Side-chain changes in a minibinder against a phage gp6-like head-tail connector protein

The target was the phage gp6-like head-tail connector protein from Candidatus Falkowbacteria bacterium.

Target sequence: MGTYISQSDVENVFGEDNVLVWSDLDASDSVDATRIATGIATAEEDVENRFRDGDYAIPFSSALSTIKDWCAKLAGLWLYECRPKRDSDTDDEYYAKMREQVDVDIDAYTSGQRRLNLTRADSGSPRAPVVV

Starting binder sequence: SFLEKLYEALAKIIEGMSSEEGLKFLRDVRYDFAEYLEKSVKNPKERRRKFREFRKIYRELRRILLER

In silico complex, binder last:
């Protein structure tokens, strides 16, 4: 279970079978739940880092569906991209476009073009005086 | 059935390969079959049933290659 998403959130985007086979690097015909959890953690940290030191408190104050959608997509793409290299060229234009669209969508919010309904970064707390 | 024909075709293809080549080929087929089902079979129950059947084929062919 991640901070914002679970394995089922990733599976809802990509399908259970894809998540199973992408996680199973040994091709041993078993889902690798530890590897899925790593992909989720990696994706959530990536999204948080893109927003860090910006307008919003990190961790995010809620798991908005927008945040969850980004994390689920990036987690599954991480699993897909970590597969052993195939002999043929990649023909996975669909997944490349998905990553591009996620990046563009996130950039709209980090640039301030669009806003999230989330707690803002702290800017007004009383500060202890500097003692000389 | 479709899956019986798939087994026969895959078995014939891997007969012409080394065990290393065959295992790599089966790994790639497994990726492609999961993706094919996601795109082509909209009923989730039917997708899972077909993939379970494919996994039986996959395990048997993998076992054969590993025993060579």
């Amino acid at each position: 279970m991640g901070t914002y998403i679970s394995q089922s959130d990733v599976e809802n985007v990509f399908g259970e079978d894809n998540v199973l086979v992408w996680s199973d690097l040994d091709a041993s015909d078993s889902v690798d739940a530890t590897r899925i959890a790593t992909g989720i953690a990696t994706a959530e940290e990536d999204v948080e880092n893109r927003f860090r030191d910006g307008d919003y408190a990190i961790p995010f104050s809620s798991a908005l569906s927008t945040i969850k959608d980004w994390c689920a997509k990036l987690a599954g793409l991480w699993l897909y991209e970590c597969r052993p290299k195939r002999d043929s060229d990649t023909d996975d234009e669909y997944y490349a476009k998905m990553r591009e669209q996620v990046d563009v969508d996130i950039d709209a919010y980090t640039s301030g073009q669009r806003r999230l309904n989330l707690t803002r970064a702290d800017s007004g707390s009383p500060r202890a005086p500097v003692v000389v | 059935s479709f899956l019986e024909k798939l087994y026969e075709a895959l078995a014939k293809i891997i007969e012409g390969m080394s065990s290393e080549e065959g295992l790599k080929f089966l790994r790639d087929v497994r990726y492609d079959f999961a993706e094919y089902l996601e795109k082509s079979v909209k009923n989730p129950k039917e997708r899972r049933r077909k993939f379970r059947e494919f996994r039986k084929i996959y395990r048997e062919l993998r076992r054969i290659l590993l025993e060579r």

All structures and binding effects described here were computed, and none was measured.

1. The first round made three changes to the starting binder, which served as the template: D to E at position 28, R to Y at position 30 and F to L at position 51. The result was a large predicted loss. In the template, D28 and R30 of helix 2 formed salt bridges with target R86 and D24, respectively, while F51 of helix 3 rested against target D17 and V21. The variant could not be placed reliably on the target, and no single change could be blamed.

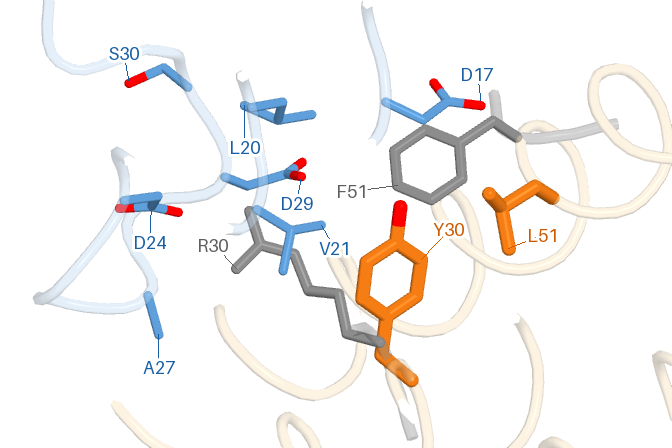
R to Y at position 30 and F to L at position 51 near target D17, V21 and D24, with old side chains gray, new ones orange and target residues blue. In every panel, a dashed line is a polar contact in that particular model; a bond that most other predictions lack is treated as absent in the text.

2. Helix 2 next received R to L at position 30, D to E at position 32 and A to L at position 34. Predicted affinity decreased sharply. Binder D32 had paired with target R86, and A34 had lain against target D17, N18 and V21. Leucine at position 30 could not keep the salt bridge to target D24, a plausible cost, although no dependable complex emerged to confirm it.

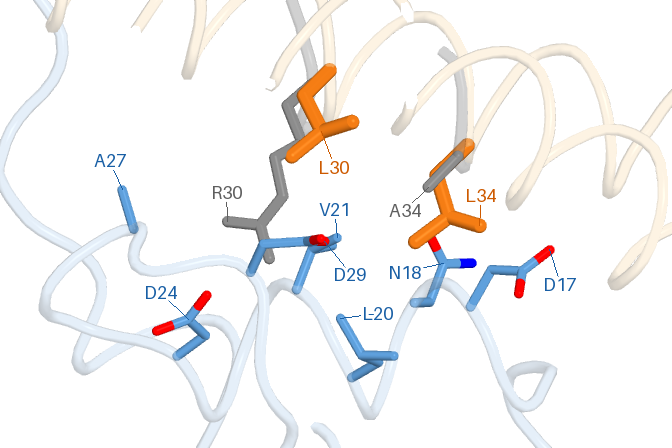
R to L at position 30 and A to L at position 34, overlaid on the template pose near target N18, V21 and D24.

3. A single change, Y to A at position 31, was predicted to be neutral. The tyrosine, on helix 2, had contacted target V21, W22 and R83, whereas alanine touched target R86. Salt bridges also shifted: binder R30 gained one with target D29, and binder E35 replaced D28 as a partner of target R86. The ring appeared dispensable, but the template was left as it was.

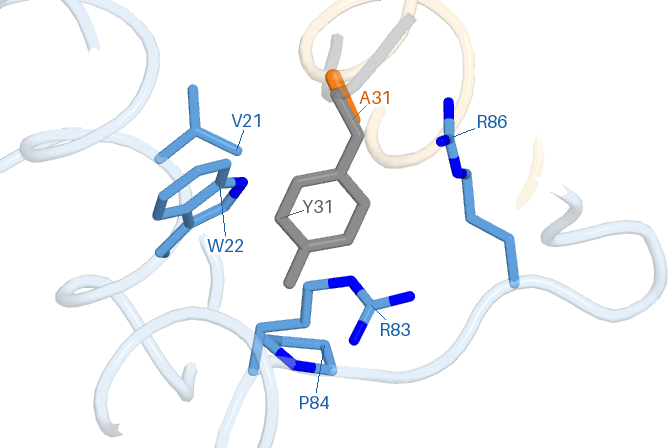
Y to A at position 31, with target V21, W22, R83 and R86.

4. This round combined R to A at position 27, D to S at position 28, F to V at position 51 and Y to I at position 58. By the model, the variant was far less likely to bind. Binder R27 had contacted target P84, and Y58 had hydrogen-bonded to the backbone of target A27. Every replacement was smaller, which may have thinned the interface along helices 2 and 3, but no reliable binding mode was found.

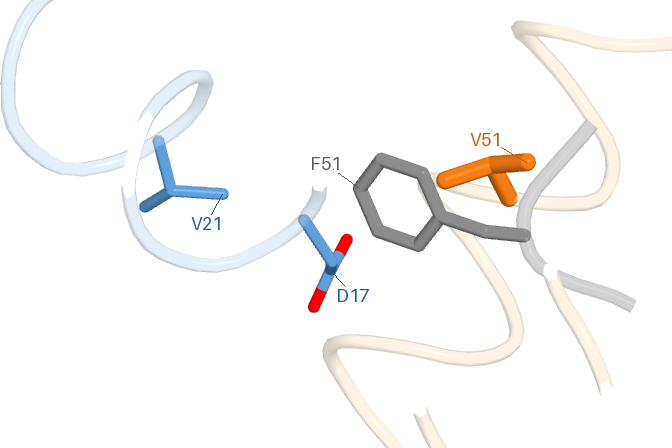
F to V at position 51, with target D17 and V21.

5. Changing F to Y at position 51 alone was predicted to be strongly deleterious. The phenylalanine had lain against target D17 and V21, and one added hydroxyl left the model unable to position the binder with confidence. The site probably had little room for a longer ring substituent, or no partner for a buried polar group.

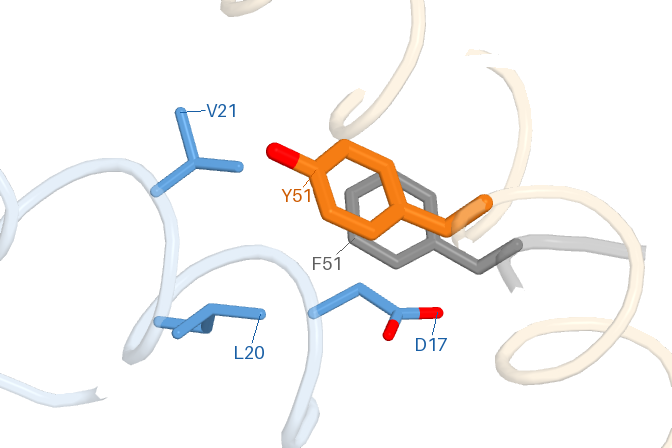
F to Y at position 51, with target D17, L20 and V21.

6. Four arginines were replaced: R to A at position 27, R to K at position 30, R to Q at position 48 and R to Y at position 62. The set was expected to hurt badly. Binder R48 had formed a salt bridge with target E16, and R62 a hydrogen bond with the backbone of target A27. Less positive charge may have suited this acidic surface poorly, though the variant gave no trustworthy structure to inspect.

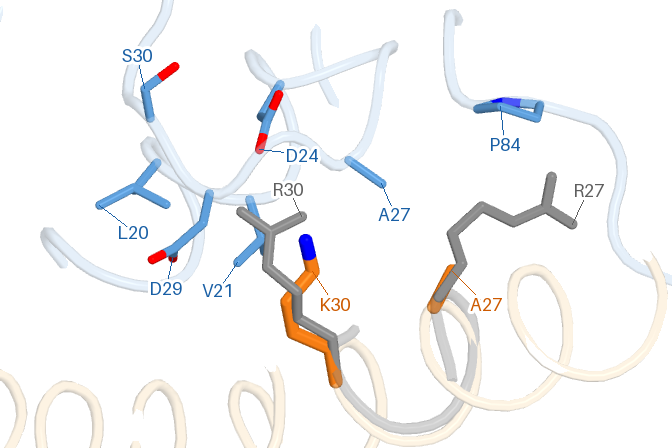
R to K at position 30 and R to A at position 27, overlaid on the template pose near target V21, D24 and P84.

7. With D to I at position 28, E to N at position 35 and R to I at position 48, predicted affinity decreased greatly. The salt bridges from positions 28 and 48 to target R86 and E16 vanished, and the binder settled differently. Its I48 met target D103 and V104, N35 hydrogen-bonded to target Q113, and I28 had no consistent partner. The new contacts apparently did not compensate for the original arrangement.

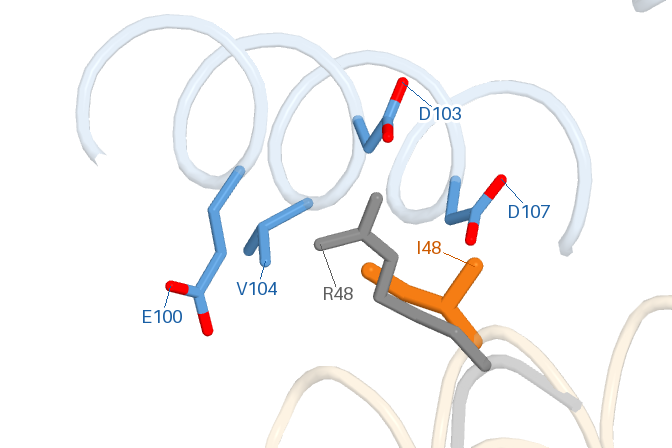
R to I at position 48 near target D103 and V104, with the old binder overlaid on the new pose.

8. The change of S to V at position 19 was predicted to be neutral and was not kept. Neither side chain at this helix 2 position made lasting contact with the target, which probably explained the indifference.

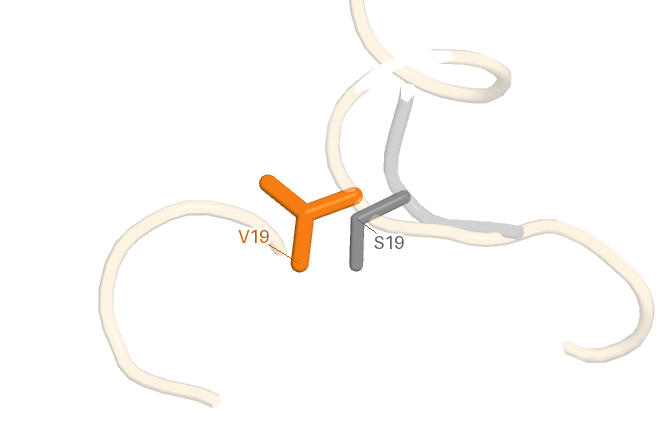
S to V at position 19, with no target residue near enough to draw.

9. Together, R to F at position 30, E to K at position 35 and R to D at position 59 produced a large predicted loss. Binder R30 and R59 had paired with target D24 and D29, respectively. Both pairings were removed, and aspartate at position 59 may have repelled target D29. Without a credible complex, the part played by the lysine remained unclear.

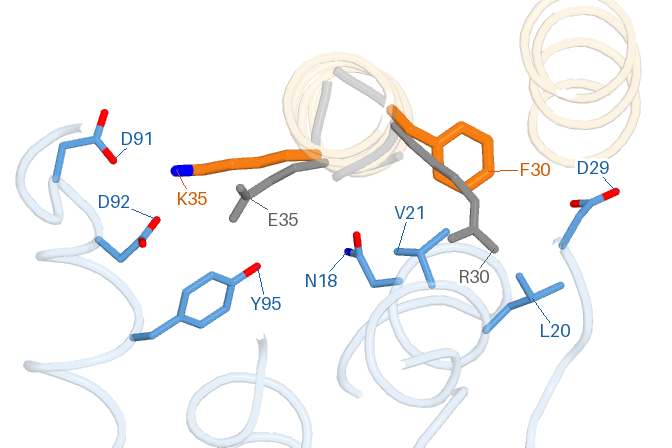
R to F at position 30 and E to K at position 35, overlaid on the template pose near target N18, V21, D92 and Y95.

10. Changing E to Q at position 38 was expected to help, and the variant became the template. The glutamate, on helix 2, had only grazed target F14, G15 and N18, whereas glutamine lay against target F14. Binder E35 gained contact with target N18 and D91, while K24 lost its salt bridge to target D87. A neutral amide of similar size presumably sat more comfortably than a carboxylate near target E16 and D17.

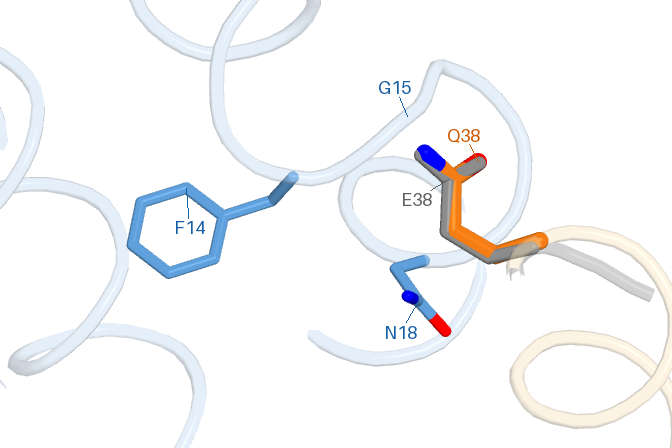
E to Q at position 38, with target F14, G15 and N18.

11. On the new template, P to K at position 44 left predicted affinity about the same and was not carried forward. The proline, in helix 3, had no regular target partner, while lysine formed a salt bridge with target E16. Such pairs often add little when water competes for both charges, as may have happened here.

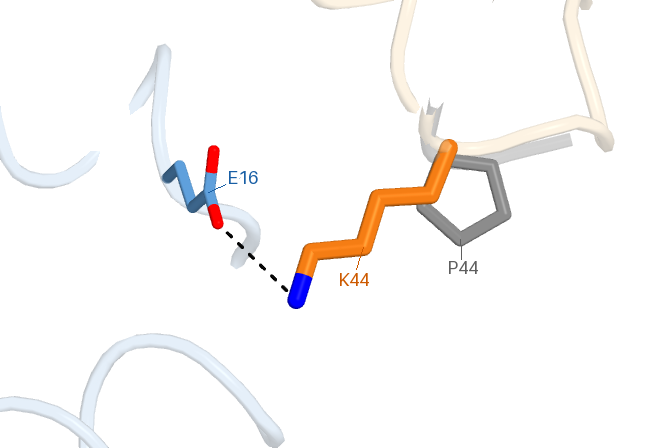
P to K at position 44, with target E16.

12. The changes R to F at position 30, R to K at position 48 and F to T at position 51 were predicted to be highly deleterious. Lysine preserved the charge that had faced target E16, but the other changes removed the partner of target D24 and the ring beside target V21. Those seemed the likelier causes, although the binder's placement was too uncertain to tell.

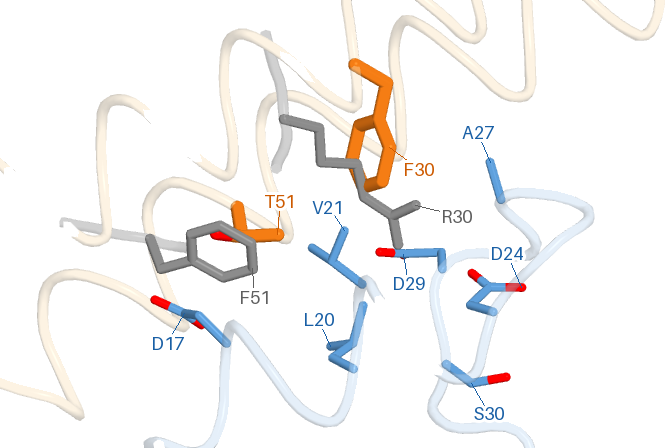
R to F at position 30 and F to T at position 51, with target D17, V21 and D24.

13. Helix 2 received L to I at position 23, Y to A at position 31, A to L at position 34 and K to H at position 39. Predicted affinity increased, and all four entered the template. Binder L34 reached target V21 as well as the D17 and N18 touched by the template's alanine. Binder H39 hydrogen-bonded to target D91 in place of a salt bridge, A31 retained only target R86, and I23 brushed target D26 and A27. Binder R27 and R30 gained hydrogen bonds to the backbones of target L25 and D24, while D28 lost its salt bridge to target R86. Redistributed bulk may have seated the helix better, but no change could be credited alone. Leucine at position 34, part of the predicted loss in round 2, was at least tolerated here.

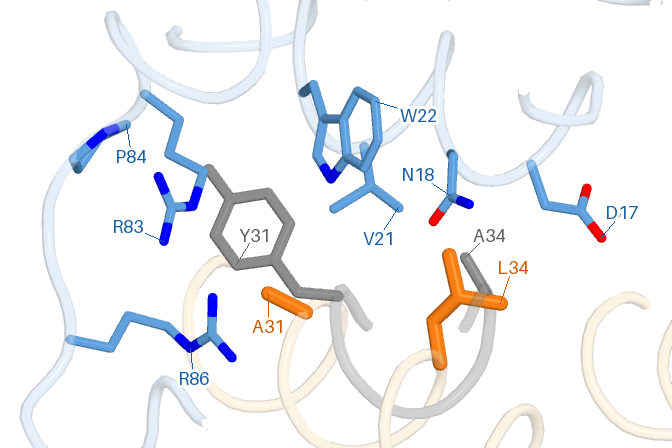
Y to A at position 31 and A to L at position 34, with target D17, N18, V21 and R86.

14. After L to R at position 34, H to N at position 39 and R to K at position 59, the design was much less likely to bind, by the model. Binder R34 still touched target D17 and V21 and hydrogen-bonded to target N18, but N39 scarcely reached target T90 and D91. Binder K59 kept the salt bridge to target D29 with less packing. A charge beside nonpolar V21, or the lost hydrogen bond to target D91, may have contributed.

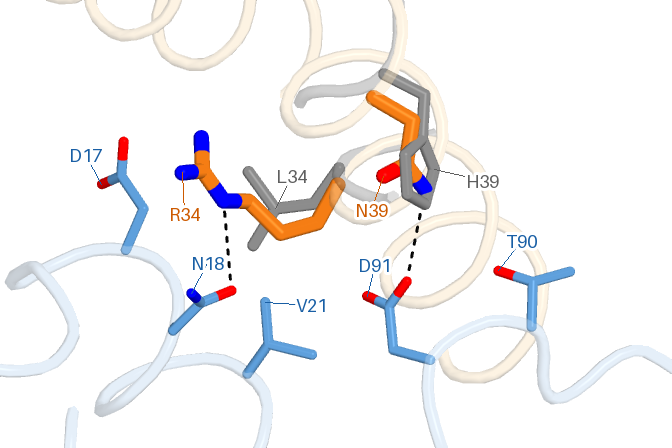
L to R at position 34 and H to N at position 39, with target N18, V21, T90 and D91.

15. Replacing S with N at position 40 gave neither a predicted gain nor a loss, and the template stood. Both small polar residues on helix 2 lacked a stable target contact, so the interface probably registered little difference.

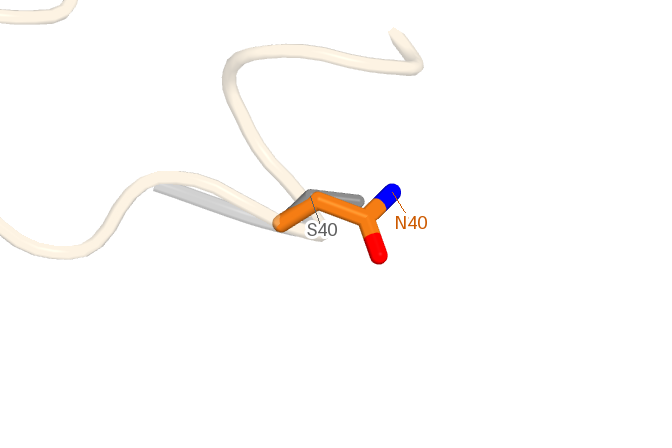
S to N at position 40, with no target residue within drawing range.

16. The change of Q to L at position 38 was expected to hurt. In this template the glutamine hydrogen-bonded to target N18, which leucine only skimmed. Read with round 10, this suggested that removing charge was not the whole story: the position favored a neutral side chain that could also form a hydrogen bond.

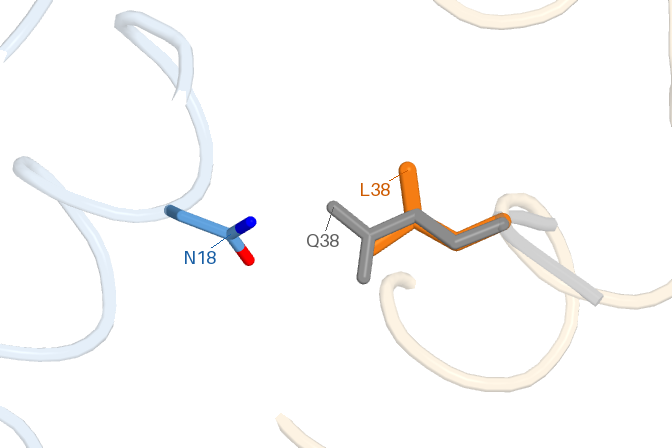
Q to L at position 38, with target N18.

17. Combining A to K at position 11, F to Y at position 33 and E to Q at position 35 was predicted to be beneficial, and gave a new template. Binder E35 had formed a salt bridge with target R86 but lay close to acidic target D89 and D91. Glutamine gave up that bridge, kept hydrogen bonding to target T90, packed against it and added a bond to the backbone of target S88. Positions 11 and 33, on helices 1 and 2, had no persistent target contact before or after. Relief of repulsion was therefore a plausible explanation, though it was not tested alone.

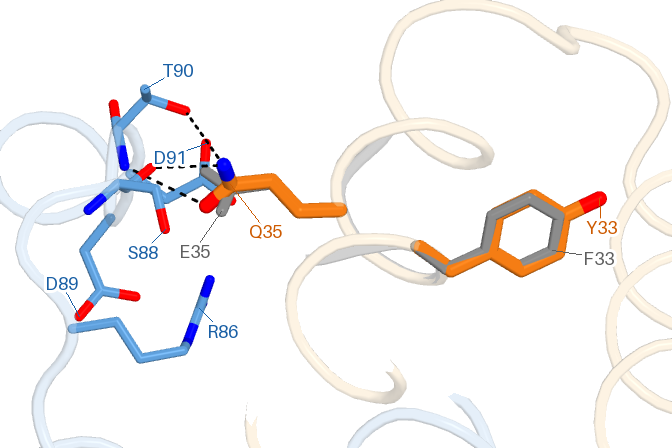
E to Q at position 35 and F to Y at position 33, with target R86, S88, D89, T90 and D91.

18. With D to H at position 28, predicted affinity decreased. Both residues contacted target R86 from helix 2, but their neighbors shifted: binder A31 and D32 no longer packed against R86, and D32 lost its hydrogen bond to target S88. New bonds from binder Q35 to target D89 and D91 apparently did not offset this. The bulkier ring may have disturbed the seating of the target arginine.

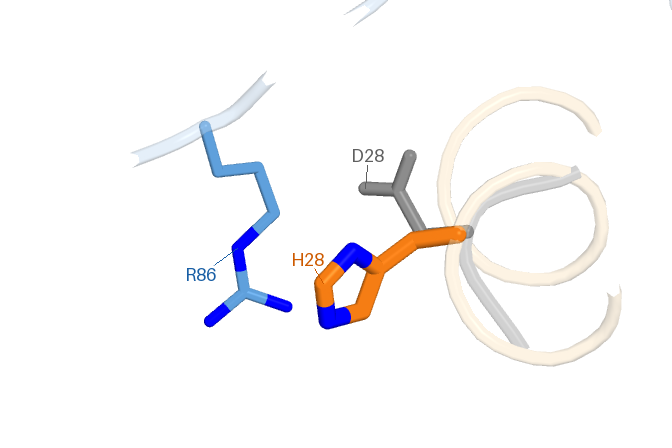
D to H at position 28, with target R86.

19. The changes L to V at position 34, Q to E at position 38, H to L at position 39 and R to E at position 55 gave a large predicted loss. In the template, L34 contacted target V21, Q38 and H39 hydrogen-bonded to target N18 and D91, and R55 lay on target L20 while pairing with target D29. Added carboxylates facing an acidic surface were a likely burden, but no convincing complex was obtained.

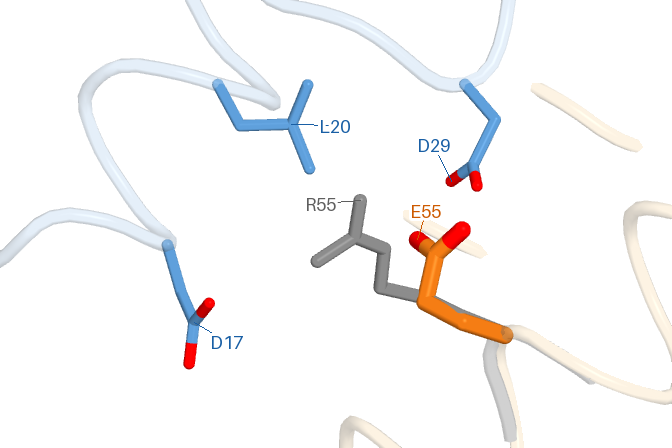
R to E at position 55, overlaid on the template pose near target D17, L20 and D29.

The best design was the template from round 17, which carried the changes of rounds 10, 13 and 17. By the model, it was far more likely to bind than the starting design.

Final binder sequence: SFLEKLYEALKKIIEGMSSEEGIKFLRDVRADYLQYLQHSVKNPKERRRKFREFRKIYRELRRILLER

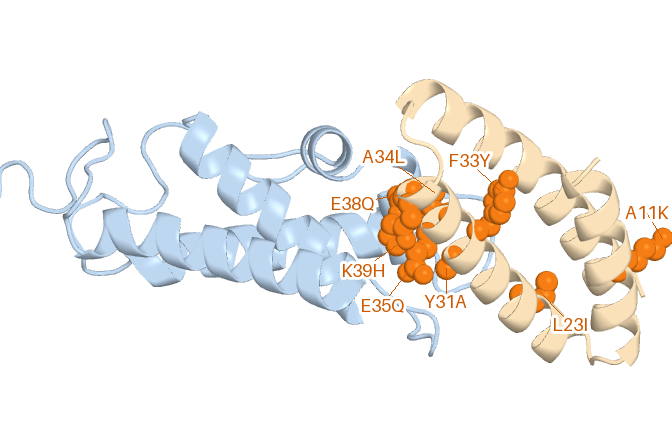
The final complex, with the target pale blue, the binder pale orange and side chains that differ from the start as orange spheres.

The predictions favored a binder that presented helices 2 and 3 and met the acidic target loop from D24 to D29 with arginines. Binder R30 paired with target D24, R55 and R59 paired with target D29, and binder R27, Y58 and R62 hydrogen-bonded to the loop backbone. Beside target V21, the predictions favored phenylalanine at position 51 and accommodated leucine at position 34. Target R86 was flanked by binder D28, A31 and D32, the last supplying a salt bridge. Toward target N18 and the loop from S88 to D91, the preferred side chains were polar hydrogen bonders without negative charge: binder Q35, Q38 and H39.

The clearest things to avoid, each predicted from a single change, were tyrosine at position 51, histidine at position 28, and leucine or glutamate at position 38. The predictions also argued against replacing interface arginines or adding carboxylates near the target's acidic residues, although that evidence came mostly from combined changes. Isolated changes away from the interface, or an extra salt bridge from position 44, brought no predicted gain.